Shaping a nanobody against a pentapeptide repeat protein

The target is a pentapeptide repeat-containing protein from Cytophagales, or possibly one domain of it: MKLLHEEELFDKIDFSGKKLAGTEFNACTFKNCNFAESLFAGALFVDCTFETCNLGLVKLDQAKLQTVAFRNSKLLGLNFSRCADFLFAVSFYHCNLDYTAYVGKKLKKTIFDTCSIKEANFAECDLSEAAFLNCDLYQTLFNRTNLTKTDFRTAYNYAIDLELNTAKKTKFSAAGLSGLLVKYDLVIE

The starting binder is a nanobody: EVQLVESGGGVVQPGGSLRLSCAASGSSISDYNLYWYRQAAGIERELIATIWVEGIELYVDSVKGRFTISRDNSENTMYLQMNSLRAEDTGLYYCAAIRHINGKRESYWGQGTLVTVSS

The predicted pose of the binder on its target:
């Protein structure tokens, strides 16, 4: 018998340090929950939302995140590269994503909205048609990344080397174009 | 087909303890996740503790460290040990048993037992 939670609200629940292997959450909302140091290995989240949650130090090895939204949450330092690839889909709204890693992840059409994304690693990702809306990308790495039609028009503080990435129809604001020239060590006034 | 009856509620002074029981009949609870909910006057019923089939215990922050949920499948009963009770713990306490089987969600609820914390 598999353990399934469907359409449940978990409000102010302390999940810290819990091992969630074998648990499936479908259409669940986690609000004001503490997930610090929890283990998502072998857990499945489908159509779930995390609102105002602390996910610090969560272990994502083989976690299955299938259409999961994170809102107003602390996700600092999480390694999404460790998540299972099958049907992987996430979105982020008003989140702290500093120091997160997504190496090799399929993030096509992924939305990052009003997030702090400093010193993150998107190397080898498919970010085609993704959007970084009002996101701080200070020192975030894009290397061997598919940026086809990726929307950076409201993102800021990025430094992207277009020769190291696939950048076909990638969207930038005119004000942000200097972020494409950082490697040349120019004086721009 | 699971019938749940709570017991063990009562009046207790702040700092005191109570142990609630949720006795099940009709079918075994061994395949169910078990839940305690609390409803204070004028407030929606809220989840406060749960124990799952695989043994995971979860609590809201306001009761963590004071309340302990447990299950005894051989007695077909779930318990809630409540220590260091506060006035804010006053309310009607419900147990519930929930599982998914054959693509259907089954949920069963008790009628509630009243806990009053007052000096």
């Amino acid at each position: 018998m598999k353990l399934l939670h469907e359409e449940e609200l978990f409000d102010k629940i302390d999940f810290s340090g819990k091992k969630l292997a074998g648990t499936e959450f479908n259409a669940c909302t986690f609000k004001n929950c503490n997930f610090a140091e929890s283990l998502f290995a072998g857990a499945l989240f489908v159509d779930c939302t995390f609102e105002t949650c602390n996910l610090g130090l969560v272990k994502l090895d083989q976690a299955k995140l299938q259409t999961v939204a994170f809102r107003n949450s602390k996700l600092l330092g999480l390694n999404f590269s460790r998540c299972a690839d099958f049907l992987f889909a996430v979105s982020f709204y008003h989140c702290n994503l500093d120091y997160t890693a997504y190496v090799g992840k399929k993030l096509k059409k992924t939305i990052f909205d009003t997030c702090s994304i400093k010193e993150a690693n998107f190397a080898e990702c498919d970010l085609s048609e993704a959007a970084f809306l009002n996101c701080d990308l200070y020192q975030t790495l894009f290397n061997r990344t598919n940026l086809t039609k990726t929307d950076f028009r409201t993102a800021y503080n990025y430094a992207i080397d277009l020769e190291l990435n696939t950048a076909k129809k990638t969207k930038f604001s005119a004000a942000g174009l200097s972020g494409l020239l950082v490697k040349y060590d120019l004086v721009i006034e | 087909e699971v019938q749940l009856v709570e017991s063990g509620g009562g009046v207790v002074q702040p700092g005191g303890s109570l142990r609630l029981s949720c006795a099940a009949s009709g079918s075994s609870i061994s395949d169910y996740n078990l839940y305690w909910y609390r409803q204070a006057a004028g407030i929606e019923r809220e989840l406060i503790a749960t124990i799952w089939v695989e043994g995971i215990e979860l609590y809201v922050d306001s009761v963590k460290g004071r309340f302990t949920i447990s299950r005894d499948n051989s007695e077909n009963t779930m318990y809630l040990q409540m220590n260091s009770l506060r006035a804010e713990d006053t309310g009607l306490y419900y147990c519930a048993a929930i599982r998914h089987i054959n693509g259907k969600r089954e949920s069963y609820w008790g009628q509630g037992t009243l806990v009053t914390v007052s000096s």

The site lies near the target's N terminus, on strands and loops between Met1 and Phe25, where hydrophobic and charged side chains mix. Every structure and outcome here is computed, so effects on binding are a model's estimates rather than measurements. Numbering runs sequentially along each chain, without an antibody scheme. Each step makes its replacements in the nanobody and is compared with the best design so far.

Problem. Suppose we change leucine 58 to tryptophan in CDR2 and histidine 100 to lysine in CDR3. Is that an upgrade?

Solution. No, a predicted downgrade. Neither this variant nor the start can be placed reliably on the target, and neither replacement can be blamed alone.

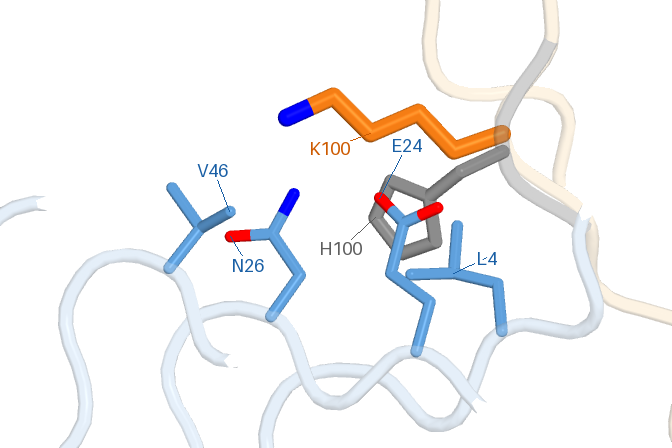
Histidine 100 (gray) to lysine (orange) near target Leu4, Glu24, Asn26 and Val46 (blue), with the old binder laid onto the new pose. Each close-up shows one of several predicted models, with close polar atoms joined by dashes; the text follows the consensus of the predictions, so the two can differ.

Problem. If we change tyrosine 35 to serine in CDR1, do we lose affinity?

Solution. Yes, predicted affinity falls. Serine keeps a hydroxyl but gives up the ring and its reach, which may matter, though both poses are uncertain.

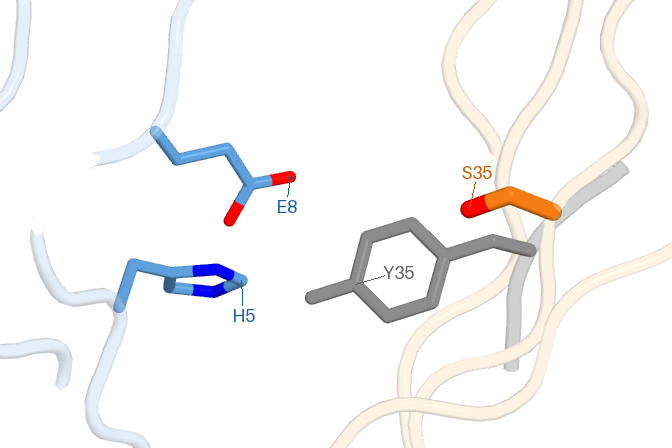
Tyrosine 35 to serine, with target His5 and Glu8.

Problem. If we instead change tyrosine 35 to glutamate, which way does binding move?

Solution. Downward, the model predicts. A flexible acid seems no substitute for the aromatic ring either, but there is no dependable pose to show why.

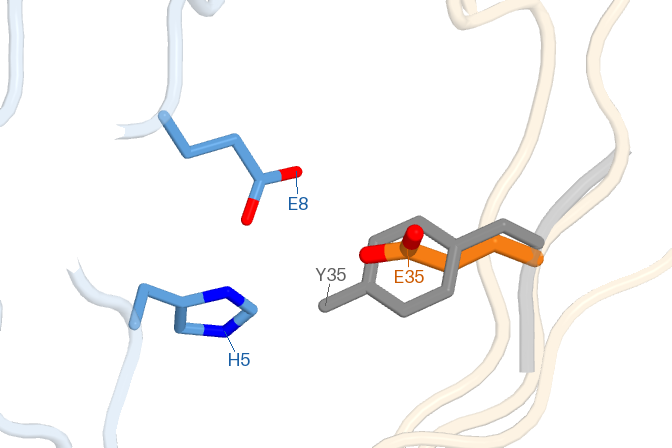
Tyrosine 35 to glutamate, with target His5 and Glu8.

Problem. Suppose we change tryptophan 52 to histidine in CDR2. Is that an upgrade?

Solution. No, a computed downgrade. The smaller, more polar ring offers less hydrophobic surface, a possible cause that the unsettled poses cannot confirm.

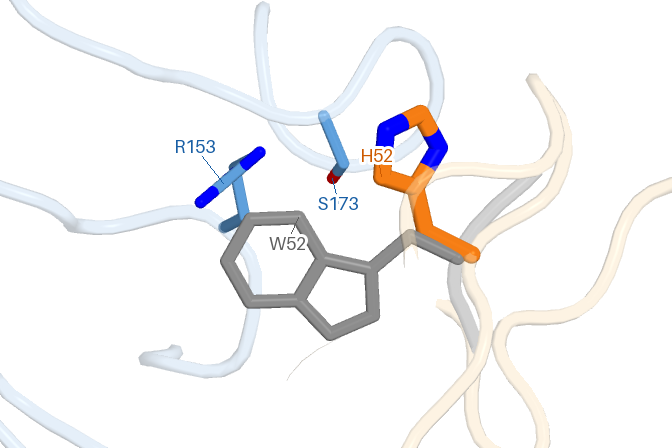
Tryptophan 52 to histidine near target Arg153 and Ser173, with the old binder overlaid on the new pose.

Problem. If we change isoleucine 56 to arginine in CDR2, do we lose affinity?

Solution. Yes, modelled affinity falls. A branched hydrocarbon becomes a long, positive side chain, with no trustworthy contacts to explain the loss. The start remains the best design so far.

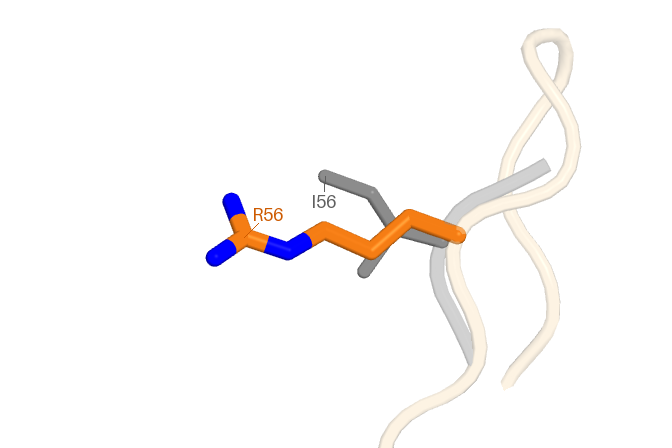
Isoleucine 56 to arginine, with the old binder overlaid on the new pose and no target residue close enough to draw.

Problem. Imagine changing valine 53 to isoleucine in CDR2 and histidine 100 to valine in CDR3. Which way does binding move?

Solution. Upward, by prediction, and the nanobody now takes a well-defined position. Its Ile53 grazes target Met1 and Leu3, while Val100 rests against target Leu4 and Glu6. Hydrophobic side chains plausibly suit these leucines, though the credit cannot be divided. Both replacements carry forward.

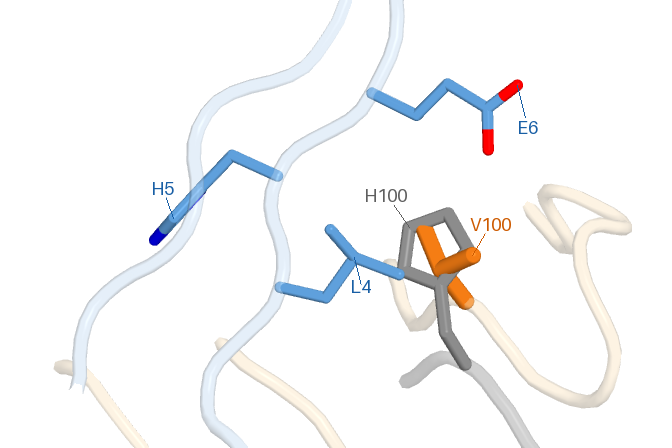
Histidine 100 to valine, with target Leu4, His5 and Glu6.

Problem. Suppose we now change valine 100 to tyrosine. Is that an upgrade?

Solution. No, the prediction is more of a wash. Tyrosine keeps valine's packing against target Leu4 and Glu6, reaches His5 and hydrogen-bonds to the Glu6 backbone. The added contacts bring no clear benefit, so valine stays.

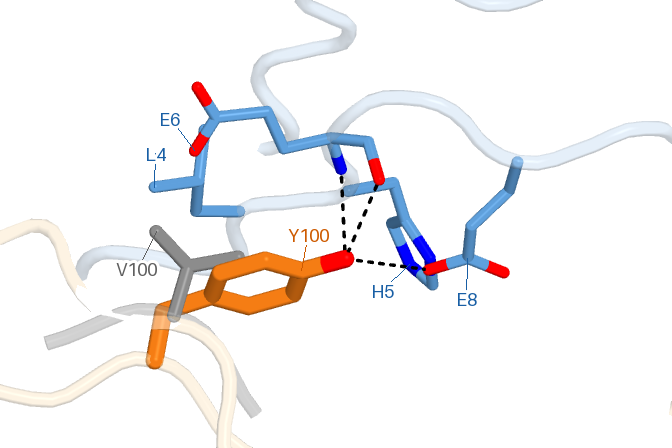
Valine 100 to tyrosine, with target Leu4, His5, Glu6 and Glu8.

Problem. If we change valine 100 to isoleucine, do we lose affinity?

Solution. No, predicted affinity is about the same. Both side chains lie against target Leu4 and Glu6, suggesting that valine already supplies the useful packing. We keep valine.

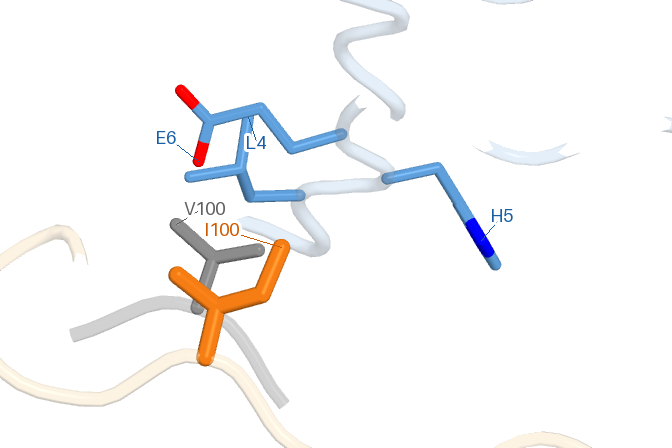
Valine 100 to isoleucine, with target Leu4, His5 and Glu6.

Problem. Imagine changing glutamate 54 to serine in CDR2. Which way does binding move?

Solution. Upward, the model expects. Glutamate presses against target Leu3, whereas serine only brushes it, and the binder's Val100 gains contact with target His5. Removing a charge from beside a hydrophobic residue may be what helps. Serine carries forward.

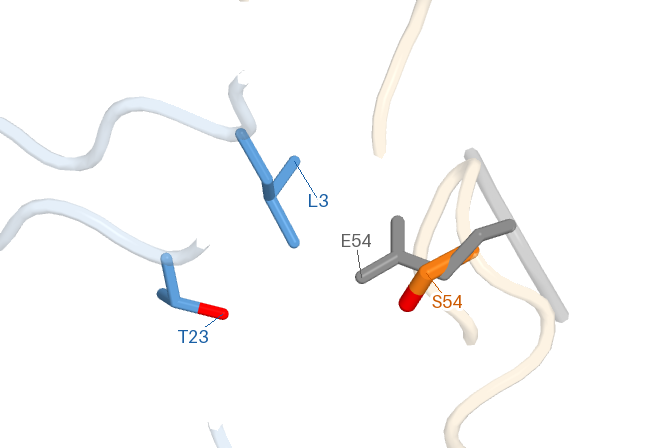
Glutamate 54 to serine, with target Leu3 and Thr23.

Problem. Suppose we change asparagine 33 to aspartate in CDR1. Is that an upgrade?

Solution. No, a large predicted downgrade. Asparagine lightly touches target Leu3, Leu4 and His5, and with aspartate the pose becomes unreliable. The two have nearly the same shape, so a negative charge beside the leucines is the likely trouble. Asparagine stays.

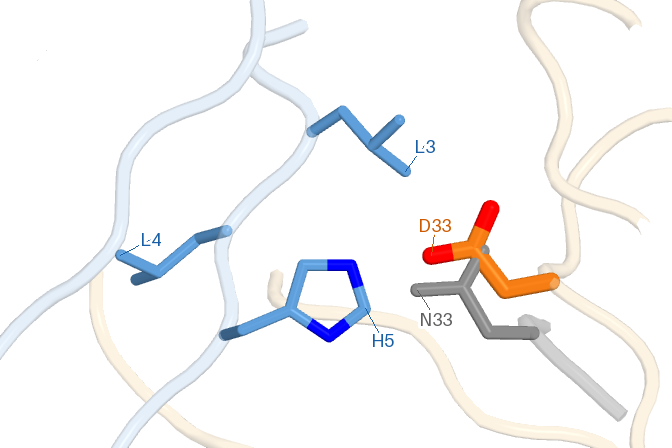
Asparagine 33 to aspartate, with target Leu3, Leu4 and His5.

Problem. If we change asparagine 33 to phenylalanine, do we lose affinity?

Solution. Yes, computed affinity falls. The ring turns light touches on target Leu3, Leu4 and His5 into packing, but the binder's Trp52 loses target Leu3 and its Val100 loses target His5. Hydrophobic bulk alone seems insufficient here, and we set it aside.

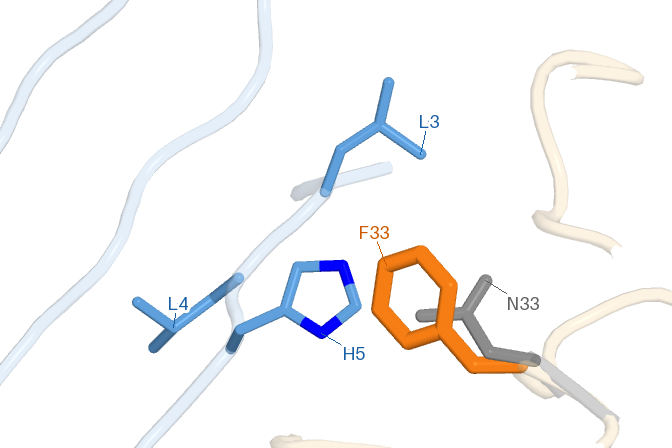
Asparagine 33 to phenylalanine, with target Leu3, Leu4 and His5.

Problem. Imagine changing asparagine 33 to histidine. Which way does binding move?

Solution. Upward, in the model. Where asparagine only skims the target, histidine packs against Leu3 and His5 and hydrogen-bonds to the Leu4 backbone. The binder's Trp52 and Val100 lose the same contacts as with phenylalanine, so those losses alone cannot explain the previous step. A smaller ring that can hydrogen-bond probably makes the difference. Histidine carries forward.

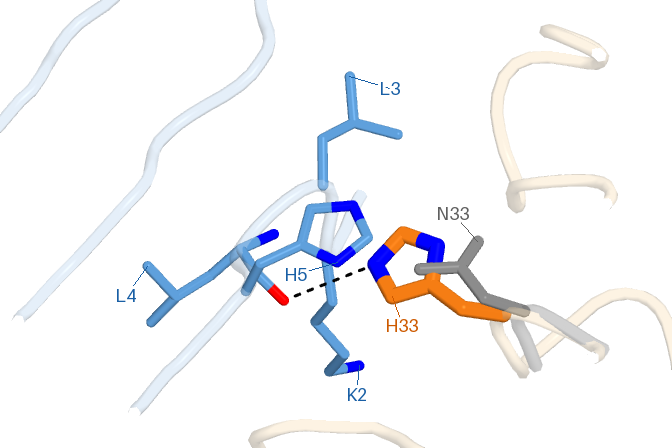
Asparagine 33 to histidine, with target Lys2, Leu3, Leu4 and His5.

Problem. Suppose we change serine 107 to glutamate in CDR3. Is that an upgrade?

Solution. Yes, a predicted upgrade. The replacement adds a negative charge, but neither side chain touches the target consistently, so the contacts do not explain the gain. Glutamate joins the best design so far.

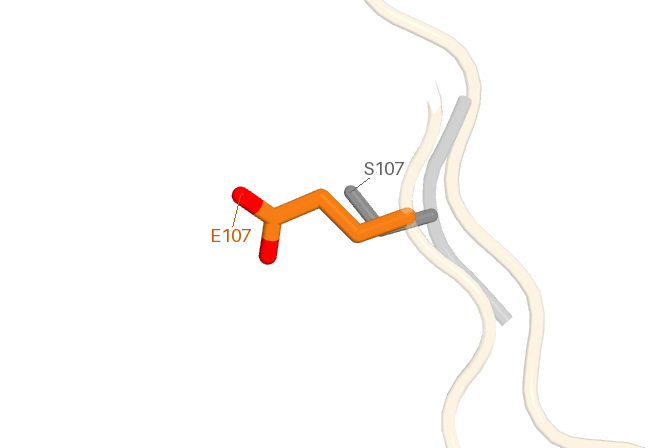
Serine 107 to glutamate, with no target residue close enough to draw.

Problem. If we change histidine 33 to aspartate and valine 100 to tyrosine together, do we lose affinity?

Solution. Yes, predicted affinity falls sharply. Asp33 touches and hydrogen-bonds to target His5, but lacks histidine's hold on Leu3 and the Leu4 backbone. Tyr100 keeps target Leu4 and adds packing and a backbone hydrogen bond at Glu6, while the binder's Trp52 loses target Phe15. The earlier single replacements point to aspartate as the likelier cause. Neither is kept.

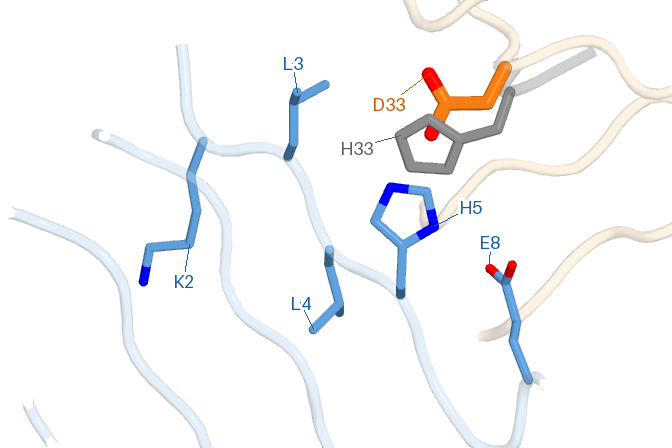
Histidine 33 to aspartate, with target Leu3, Leu4, His5 and Glu8.

Problem. Imagine changing tyrosine 35 to aspartate in CDR1. Which way does binding move?

Solution. Steeply downward, by prediction. Tyrosine hydrogen-bonds to target His5 and Glu8 and leans on Glu8, whereas aspartate leaves no convincing pose. It is probably too short to make those bonds and may repel Glu8. Lost reach and ring packing would also fit the serine and glutamate results. Tyrosine stays.

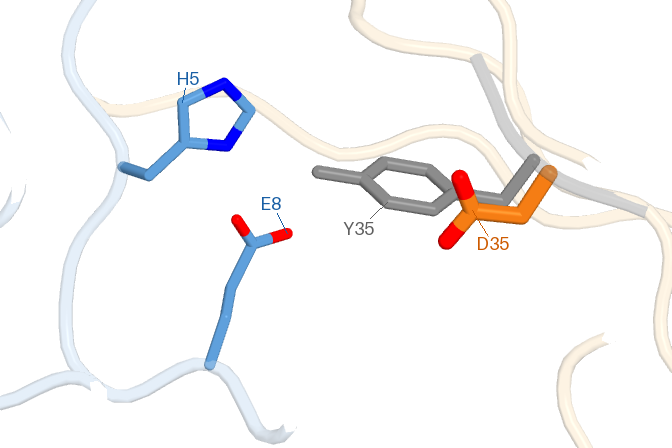
Tyrosine 35 to aspartate, with target His5 and Glu8.

Problem. Suppose we change isoleucine 53 to asparagine in CDR2. Is that an upgrade?

Solution. No, a large computed downgrade. Isoleucine sits against target Leu3, while asparagine only grazes Lys2 and Leu3. The binder's His33 gains a hydrogen bond to target His5 but also loses its packing against Leu3, suggesting that covering this leucine matters more. Isoleucine stays.

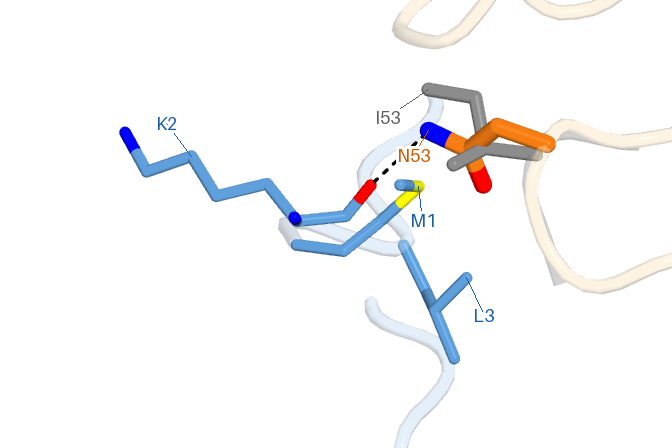
Isoleucine 53 to asparagine, with target Met1, Lys2 and Leu3.

The best design overall carries asparagine 33 to histidine, valine 53 to isoleucine, glutamate 54 to serine, histidine 100 to valine and serine 107 to glutamate. It has a confidently modelled interface and is predicted to bind far better than the start: EVQLVESGGGVVQPGGSLRLSCAASGSSISDYHLYWYRQAAGIERELIATIWISGIELYVDSVKGRFTISRDNSENTMYLQMNSLRAEDTGLYYCAAIRVINGKREEYWGQGTLVTVSS

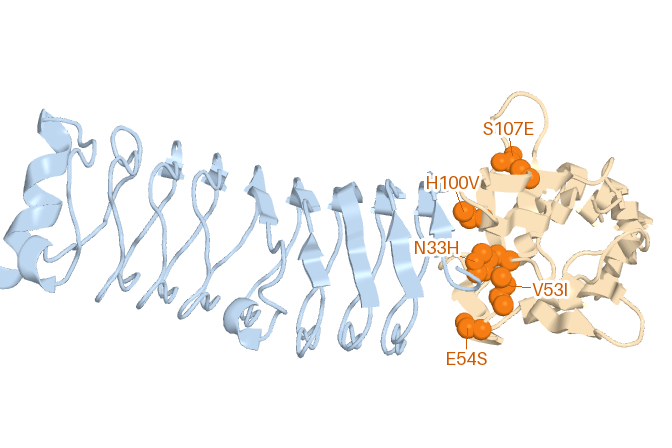
The final complex, with the target pale blue, the binder pale orange and side chains that differ from the start as orange spheres.

What does this target want from a binder? Around its Leu3 and Leu4, the predictions favor a hydrogen-bonding ring at binder position 33, hydrophobic isoleucine at 53 and small, neutral serine at 54. Valine suffices at 100, where isoleucine and tyrosine do about as well. The predictions also favor Tyr35 for reaching target His5 and Glu8, and the broad ring of Trp52, which lies against target His5, Phe10, Phe15, Thr23 and Phe25. The binder's Glu107 is preferred for reasons that remain unclear.

Other modelled contacts are not tested individually. The binder's Leu47 and Leu58 cover target Ile13, and its Val60 meets target Lys12. Its Glu57, Tyr59 and Arg105 hydrogen-bond with target Lys18, Asp14 and Glu6 respectively, in bonds involving backbone atoms. Its Lys64 forms a salt bridge with target Asp14, although its Asp61 puts a like charge nearby.

On the binder, the predictions argue most strongly against aspartate at 33 or 35 and asparagine at 53. They also disfavor phenylalanine at 33, serine or glutamate at 35, histidine at 52 and arginine at 56. Throughout, matching the local chemistry appears to count for more than adding contacts.